# Substitutions in a minibinder against a DUF4180 domain-containing protein

Target, a DUF4180 domain-containing protein from Pseudonocardiaceae: MHTITESHGHRVLTVADDVALGGEDEAVDLIGLAFGEQADVVAVPAELVDERFYELRTRVAGDVVRKFAAYQIRLVVLGDLTGRLAASDSLRAFVYEANRGRDIWFLADRTELDERLRTARETLGRSR

Starting minibinder, 67 residues: SNPLYELHGILYSLYKANPEEYDKVINALIEEARRIVEEGGNPTQAEKDLYMFLEFLREYISRLRKR

Co-folded model of the target and the binder:
Amino acid sequence: MHTITESHGHRVLTVADDVALGGEDEAVDLIGLAFGEQADVVAVPAELVDERFYELRTRVAGDVVRKFAAYQIRLVVLGDLTGRLAASDSLRAFVYEANRGRDIWFLADRTELDERLRTARETLGRSR
Amino acid sequence: SNPLYELHGILYSLYKANPEEYDKVINALIEEARRIVEEGGNPTQAEKDLYMFLEFLREYISRLRKR
């Protein structure tokens, strides 16, 4: 189950509890769904992301992010990561760098996502 | 506008209507795209992107069929 919403010129596909982001196979499924819905942003609740994604030594996160980036679809993980970030220096560094980029964002909630999309649209003429 | 979204729609509709004809079409498109990228002298970025996208679409539809 998923929903489609608009935010500052972006079509956002939000994953519900019937599709999980596990690895490259699940990334293919979500990217295909995004093309069918004409979405350029895929938002996944943090609890629907496989634990191996958060364990960076598995390389699952890197592989998934590269897949989304290849098709210019932004991946967004929505939810509270405080405990995970406290427990892993490597995840904390990854999330910090990811949030400074454009391919994947780790954000607390939909309100933060909408604000990030608003700000990114305002700087469209100067690619970052 | 992103023409890849339109191409996805056209090929997905063909798959839904006639999977065997879709197989012939997608494989022919991929082979032509492959020739341009791998056997051509200097493929453009758009040609590379199309080849990558067609392979992705075949993979995606293949996953749908297995469910």

The site is a mostly helical surface of the target. It runs from the acidic D25 and D29, across V28, I31, G32, F35 and G36, to a loop holding Q38 and A39, with A70 and Y71 alongside. The binder faces it with helices 1 and 3.

All structures here are computed, and each effect comes from comparing predicted interfaces rather than from measurement. Each trial makes a substitution in the parent, the best design so far.

## Trial 1: P3A

Problem: Binder P3, early in helix 1, has no steady contact with the target. Is P3A predicted to improve or worsen binding?

Solution: It worsens predicted binding, and the parent stays. The variant cannot be placed confidently on the target, which the contacts do not explain.

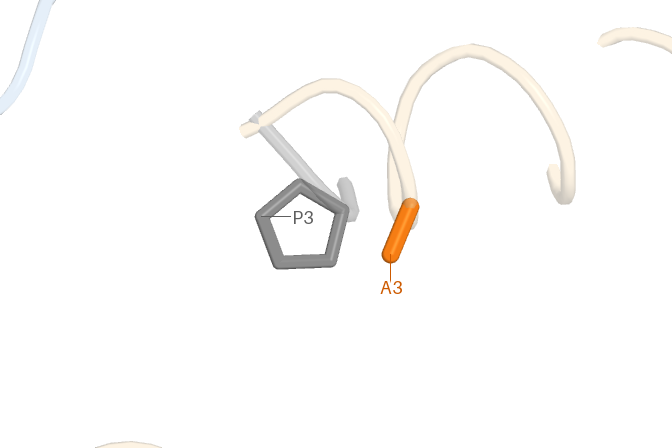
Close-up of P3A, with the old side chain gray and the new one orange; target residues, blue in close-ups, are too distant to appear here. These views use one predicted model apiece and draw its polar contacts as dashes; the description keeps to bonds found in a majority of the models.

## Trial 2: Y5V

Problem: Binder Y5, in helix 1, rests against target F35 and Q38 and hydrogen-bonds to the backbone of A39. Is the Y5V variant expected to be a stronger binder?

Solution: No, it is predicted to be weaker, with no reliable binding position, so Y5 stays. Valine is short and has no hydroxyl, so it probably cannot replace tyrosine's link to the target loop.

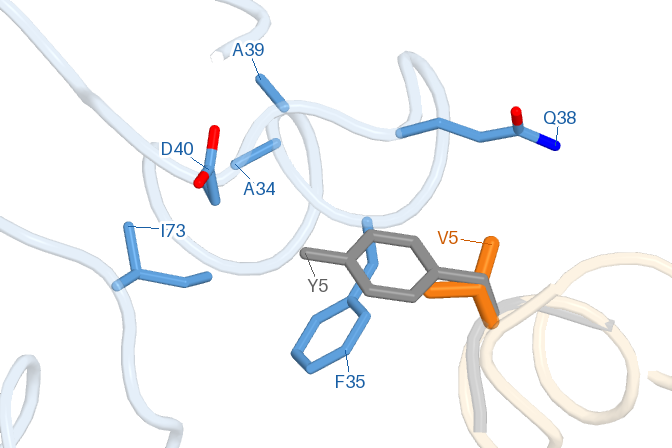
Y5V overlaid on the parent's pose, with target residues including F35, Q38 and A39.

## Trial 3: E31D

Problem: Binder E31, in helix 2, makes no lasting target contact. Is it true that E31D would leave predicted binding unaffected?

Solution: Yes, essentially unaffected, and the parent is kept. Aspartate does not engage the target either. Shortening a side chain outside the interface while keeping its charge probably changes little.

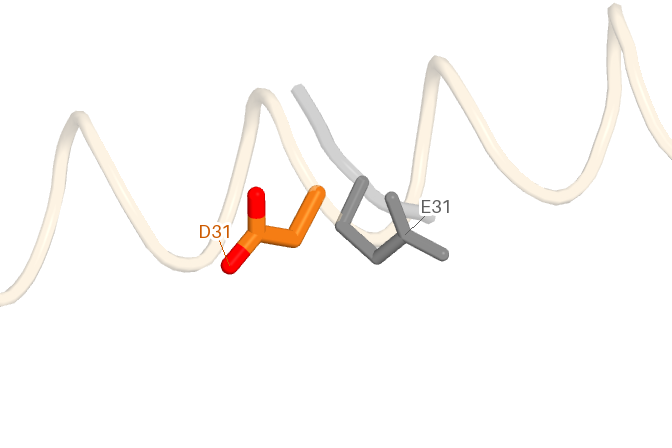
E31D, with no target residue near enough to be drawn.

## Trial 4: R67E

Problem: R67, at the binder's C-terminal end, forms a salt bridge with target D29. With R67E, does the modelled binder become less sticky?

Solution: Yes, it is predicted to be far less sticky, so R67 stays. No dependable docking emerges. Reversing the charge likely turns attraction to target D29 into repulsion.

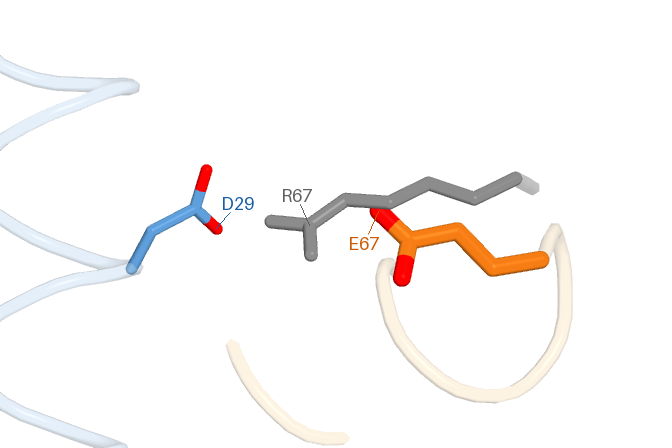
R67E beside target D29.

## Trial 5: L4T

Problem: Binder L4, in helix 1, only grazes target F35. Does L4T improve or worsen computed binding?

Solution: It worsens computed binding greatly, and L4 is retained. The variant's placement is uncertain. So light a contact hardly explains the loss, though threonine, polar and branched near the backbone, may unsettle the helix or the hydrophobic edge of the interface.

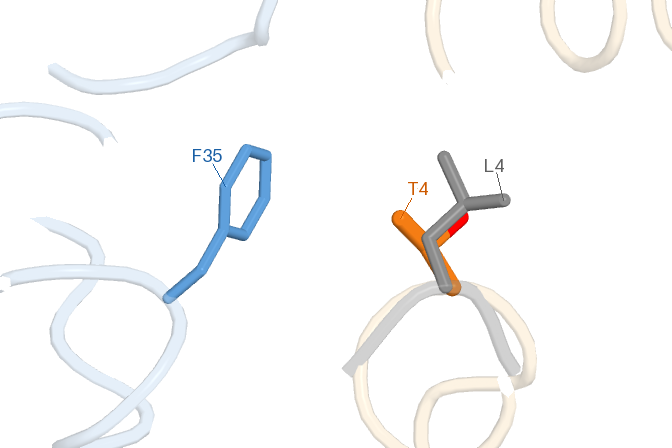
L4T beside target F35.

## Trial 6: M52R

Problem: Binder M52, in helix 3, lies against target A70 and Y71. Is the M52R variant predicted to bind more strongly?

Solution: Yes, predicted binding is stronger, and this variant becomes the parent. R52 still leans on target Y71 and adds a backbone hydrogen bond to it, while the A70 contact drops away. The new bond may account for the gain; arginine's charge finds no salt-bridge partner.

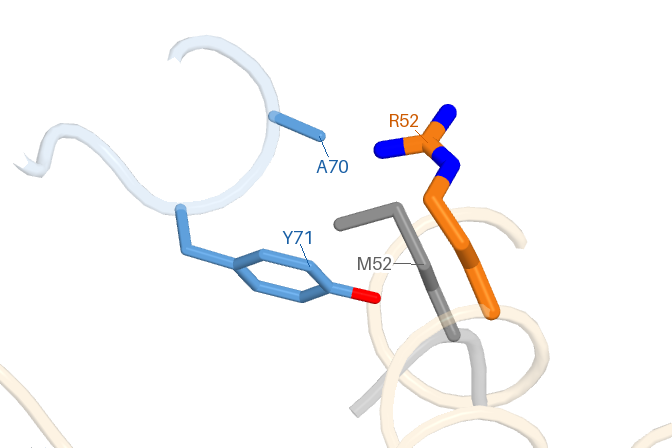
M52R with target A70 and Y71.

## Trial 7: E59N

Problem: Binder E59, in helix 3, touches target V28 and sits near the like-charged D25. Would E59N leave modelled binding unaffected?

Solution: No, modelled binding drops sharply, and E59 stays. The variant has no well-defined position on the target. Removing a repulsion might seem helpful, but the shorter asparagine may lose the packing against target V28, and it generally supports a helix less well than glutamate.

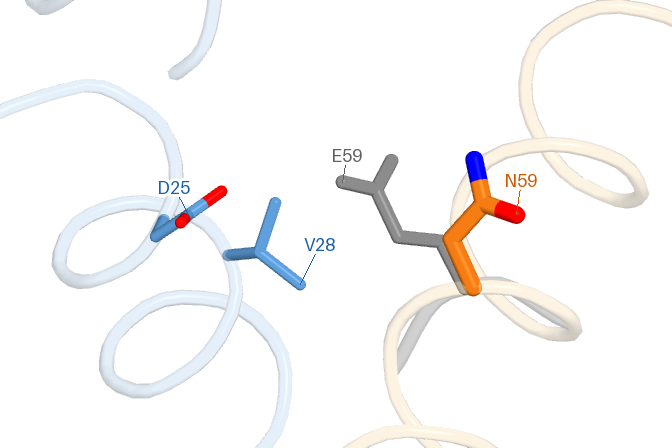
E59N overlaid on the parent's pose, with target D25 and V28.

## Trial 8: Y12F

Problem: Binder Y12, in helix 1, has no consistent contact with the target. With Y12F, is the binder expected to become less sticky?

Solution: No, it is predicted to become stickier, and Y12F joins M52R in the parent. F12 also lacks a steady target contact, although binder R52 now reaches target A70. The benefit is presumably indirect, perhaps a change in how the binder's helices settle once the hydroxyl is gone.

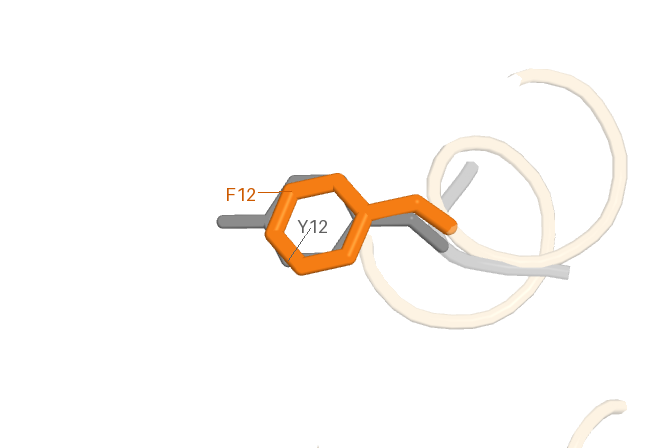
Y12F, with no target residue within drawing distance.

## Trial 9: Y5H

Problem: In this parent, binder Y5 contacts target F35, Q38 and A39 and hydrogen-bonds to the A39 backbone. Does Y5H improve or worsen predicted binding?

Solution: It makes predicted binding far worse, so Y5 stays. No trustworthy arrangement of the complex results. Histidine is aromatic and can form hydrogen bonds, but it is smaller and, like valine, probably falls short of tyrosine's reach.

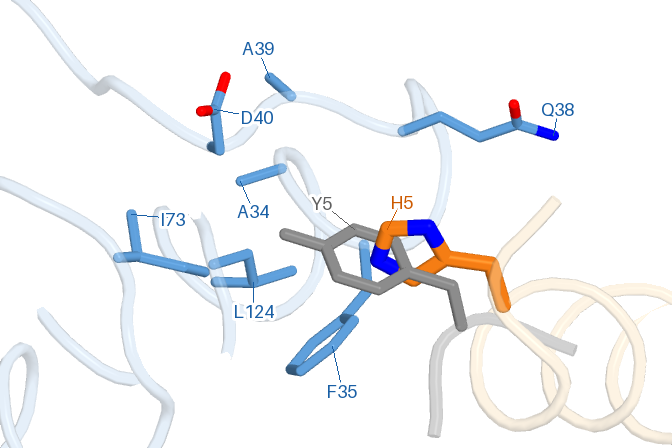
Y5H among target residues including F35, Q38, A39 and I73.

## Trial 10: H8F

Problem: Binder H8, in helix 1, sits against target F35. Is the H8F variant a stronger binder in the prediction?

Solution: Yes, it is predicted to be far stronger, and H8F is carried into the parent. F8 keeps the contact with target F35 and also covers G32 and G36. Glycines leave a flat, exposed patch on a helix, and a nonpolar phenyl ring probably covers it better than the smaller, more polar histidine.

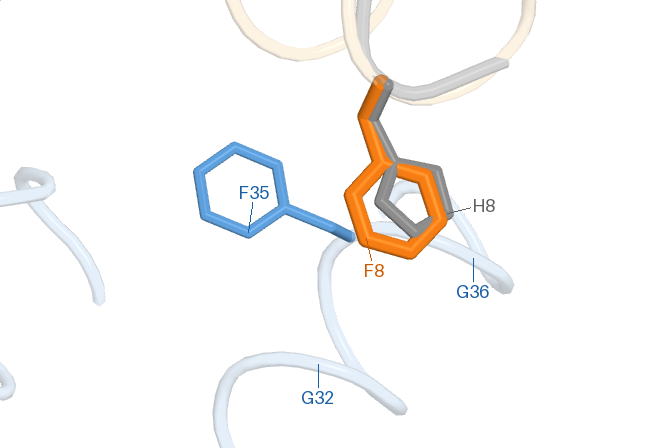
H8F with target G32, F35 and G36.

## Trial 11: F8L

Problem: Binder F8 now lies across target G32, F35 and G36. Is it true that F8L would leave computed binding unaffected?

Solution: No, computed binding falls steeply, and F8 is kept. The leucine variant cannot be docked with confidence. Hydrophobicity alone seems insufficient: taken with histidine, this suggests that the patch prefers a side chain both flat and nonpolar.

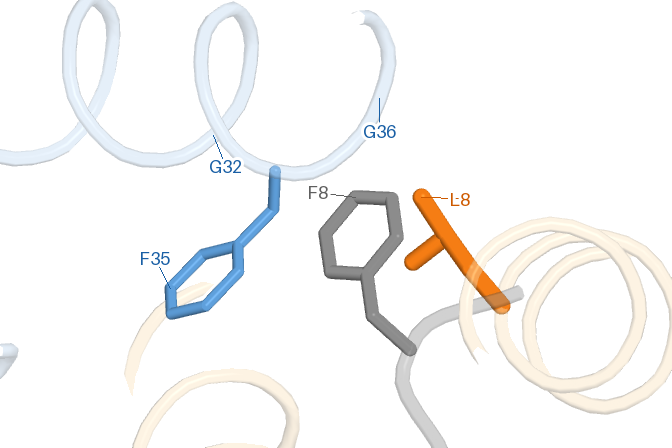
F8L with target G32, F35 and G36.

## Trial 12: R63A

Problem: Binder R63, in helix 3, presses against target D25 and V28 and forms salt bridges with D25 and D29. With R63A, is the binder predicted to become less sticky?

Solution: Yes, less sticky in the prediction, so R63 stays. A63 merely brushes target D29. The likely cost is the loss of both the charge pairing and the packing that arginine's long side chain supplies.

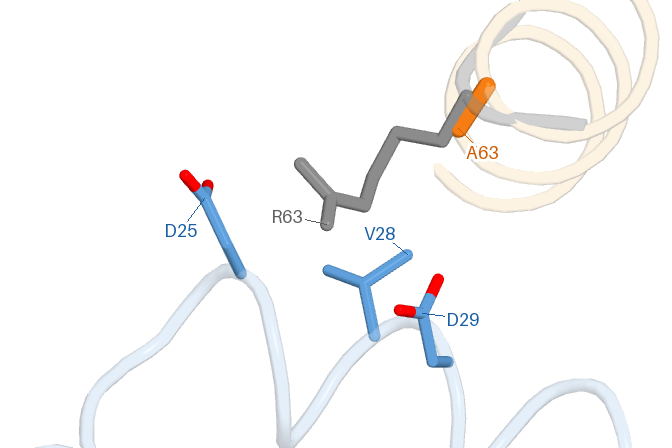
R63A with target D25, V28 and D29.

## Trial 13: F56Y

Problem: Binder F56, in helix 3, nestles among target V28, I31, G32, F35 and Y71. Is F56Y expected to improve or worsen binding?

Solution: It is expected to worsen binding severely, and F56 remains. The prediction gives no convincing bound position. Tyrosine adds only a hydroxyl, but this largely nonpolar pocket may offer it neither room nor a suitable hydrogen-bond partner.

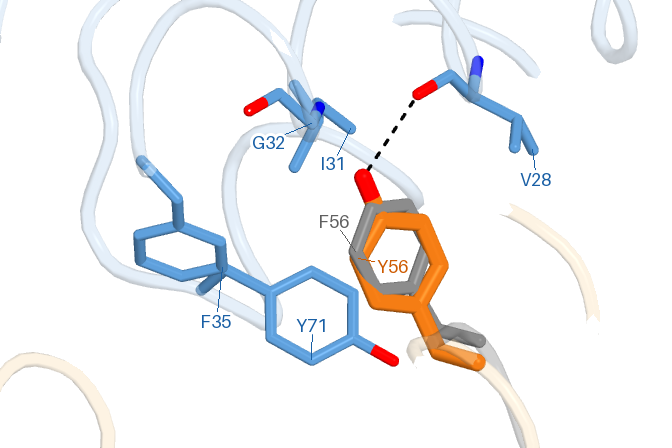
F56Y with target V28, I31, G32, F35 and Y71.

## Trial 14: R52H

Problem: Binder R52 touches target A70 and makes a backbone hydrogen bond to Y71. Is the R52H variant modelled as a stronger binder?

Solution: No, it is predicted to bind about as well, and the parent is unchanged. H52 keeps the bond to target Y71 but loses the A70 contact, while binder R63 gains packing against target D29. A backbone bond needs no particular side chain, which may explain the tolerance.

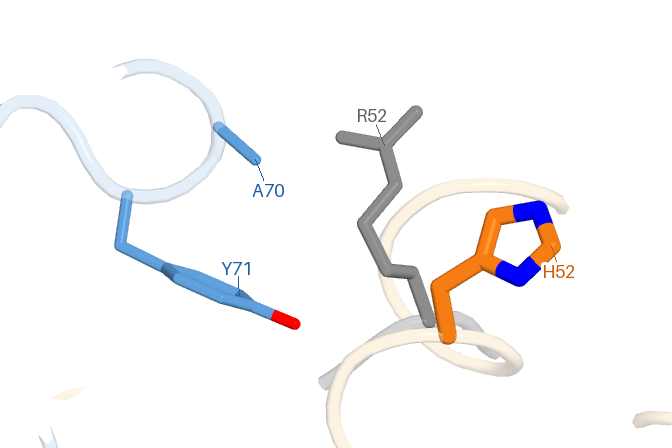
R52H with target A70 and Y71.

## Trial 15: R52M

Problem: R52M returns the starting methionine to the binder position where arginine meets target A70 and Y71. Would it leave predicted binding unaffected?

Solution: Yes, essentially unaffected, so R52 stays. M52 contacts target A70 and Y71 and now has the backbone hydrogen bond to Y71 that it lacks in the starting design. Arginine's advantage in trial 6 thus seems to depend on context: with binder F8 and F12 present, the bond forms with arginine, histidine or methionine.

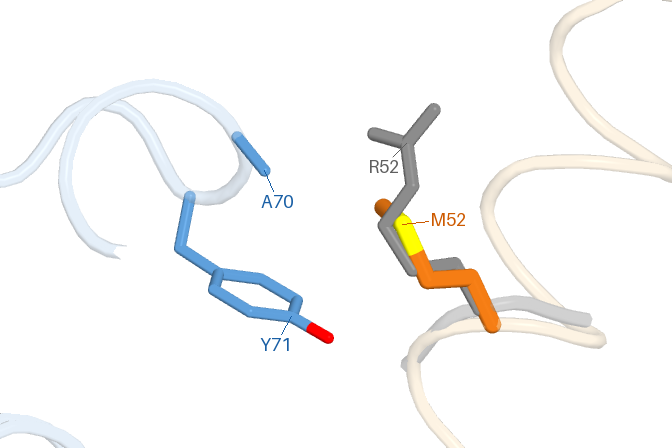
R52M with target A70 and Y71.

## Trial 16: Y5I

Problem: Binder Y5 still rests on target F35, Q38 and A39, with its hydrogen bond to the A39 backbone. With Y5I, does the modelled binder become less sticky?

Solution: Yes, it is predicted to be much less sticky, and Y5 is kept. Where the variant would sit is unclear. Isoleucine offers hydrophobic bulk but, like valine and histidine, probably cannot both pack against target F35 and bond to the loop.

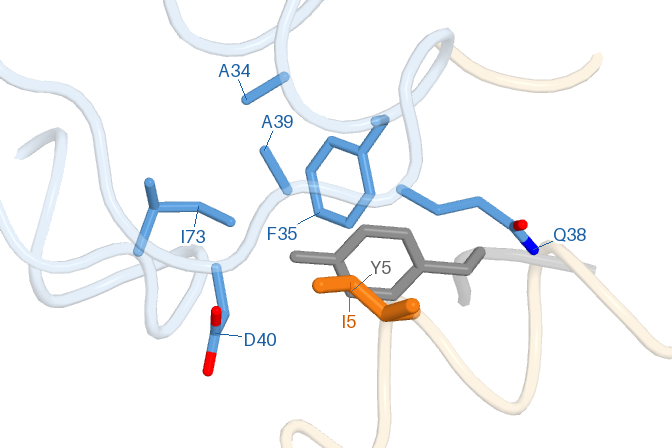
Y5I among target residues including F35, Q38 and A39.

## The resulting design

The best design overall carries H8F, Y12F and M52R. Its predicted binding is far better than that of the start, and its interface is modelled with confidence.

Its sequence: SNPLYELFGILFSLYKANPEEYDKVINALIEEARRIVEEGGNPTQAEKDLYRFLEFLREYISRLRKR

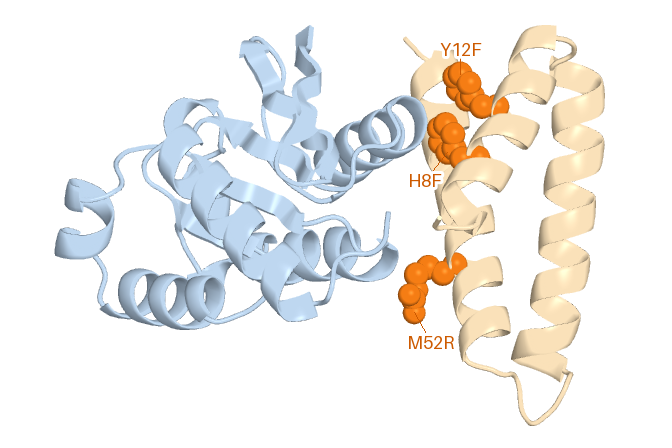
The whole complex, with the target pale blue, the binder pale orange and the side chains from H8F, Y12F and M52R as orange spheres.

## What does this target want from a binder?

The predictions favor aromatic side chains around target G32 and F35. Binder position 8 does best with phenylalanine over the glycine patch, position 56 with phenylalanine in the nonpolar pocket, and position 5 with tyrosine reaching the backbone of target A39. Binder L4 also packs against target F35 in the best design. Binder F53 and Y60 extend this surface, though neither is varied here.

At the acidic end of the site, the predictions favor binder R63 and R67, long positive side chains that between them pair with target D25 and D29. Glutamate is preferred to asparagine at binder position 59 despite the nearby like charge. Position 52 accepts several side chains, all keeping a backbone hydrogen bond to target Y71. Away from direct contact, binder P3 and F12 are favored.

The predictions argue against smaller side chains at binder positions 5 and 8, threonine at 4, a hydroxyl on the ring at 56, and removing or reversing the positive charges that face the target's aspartates.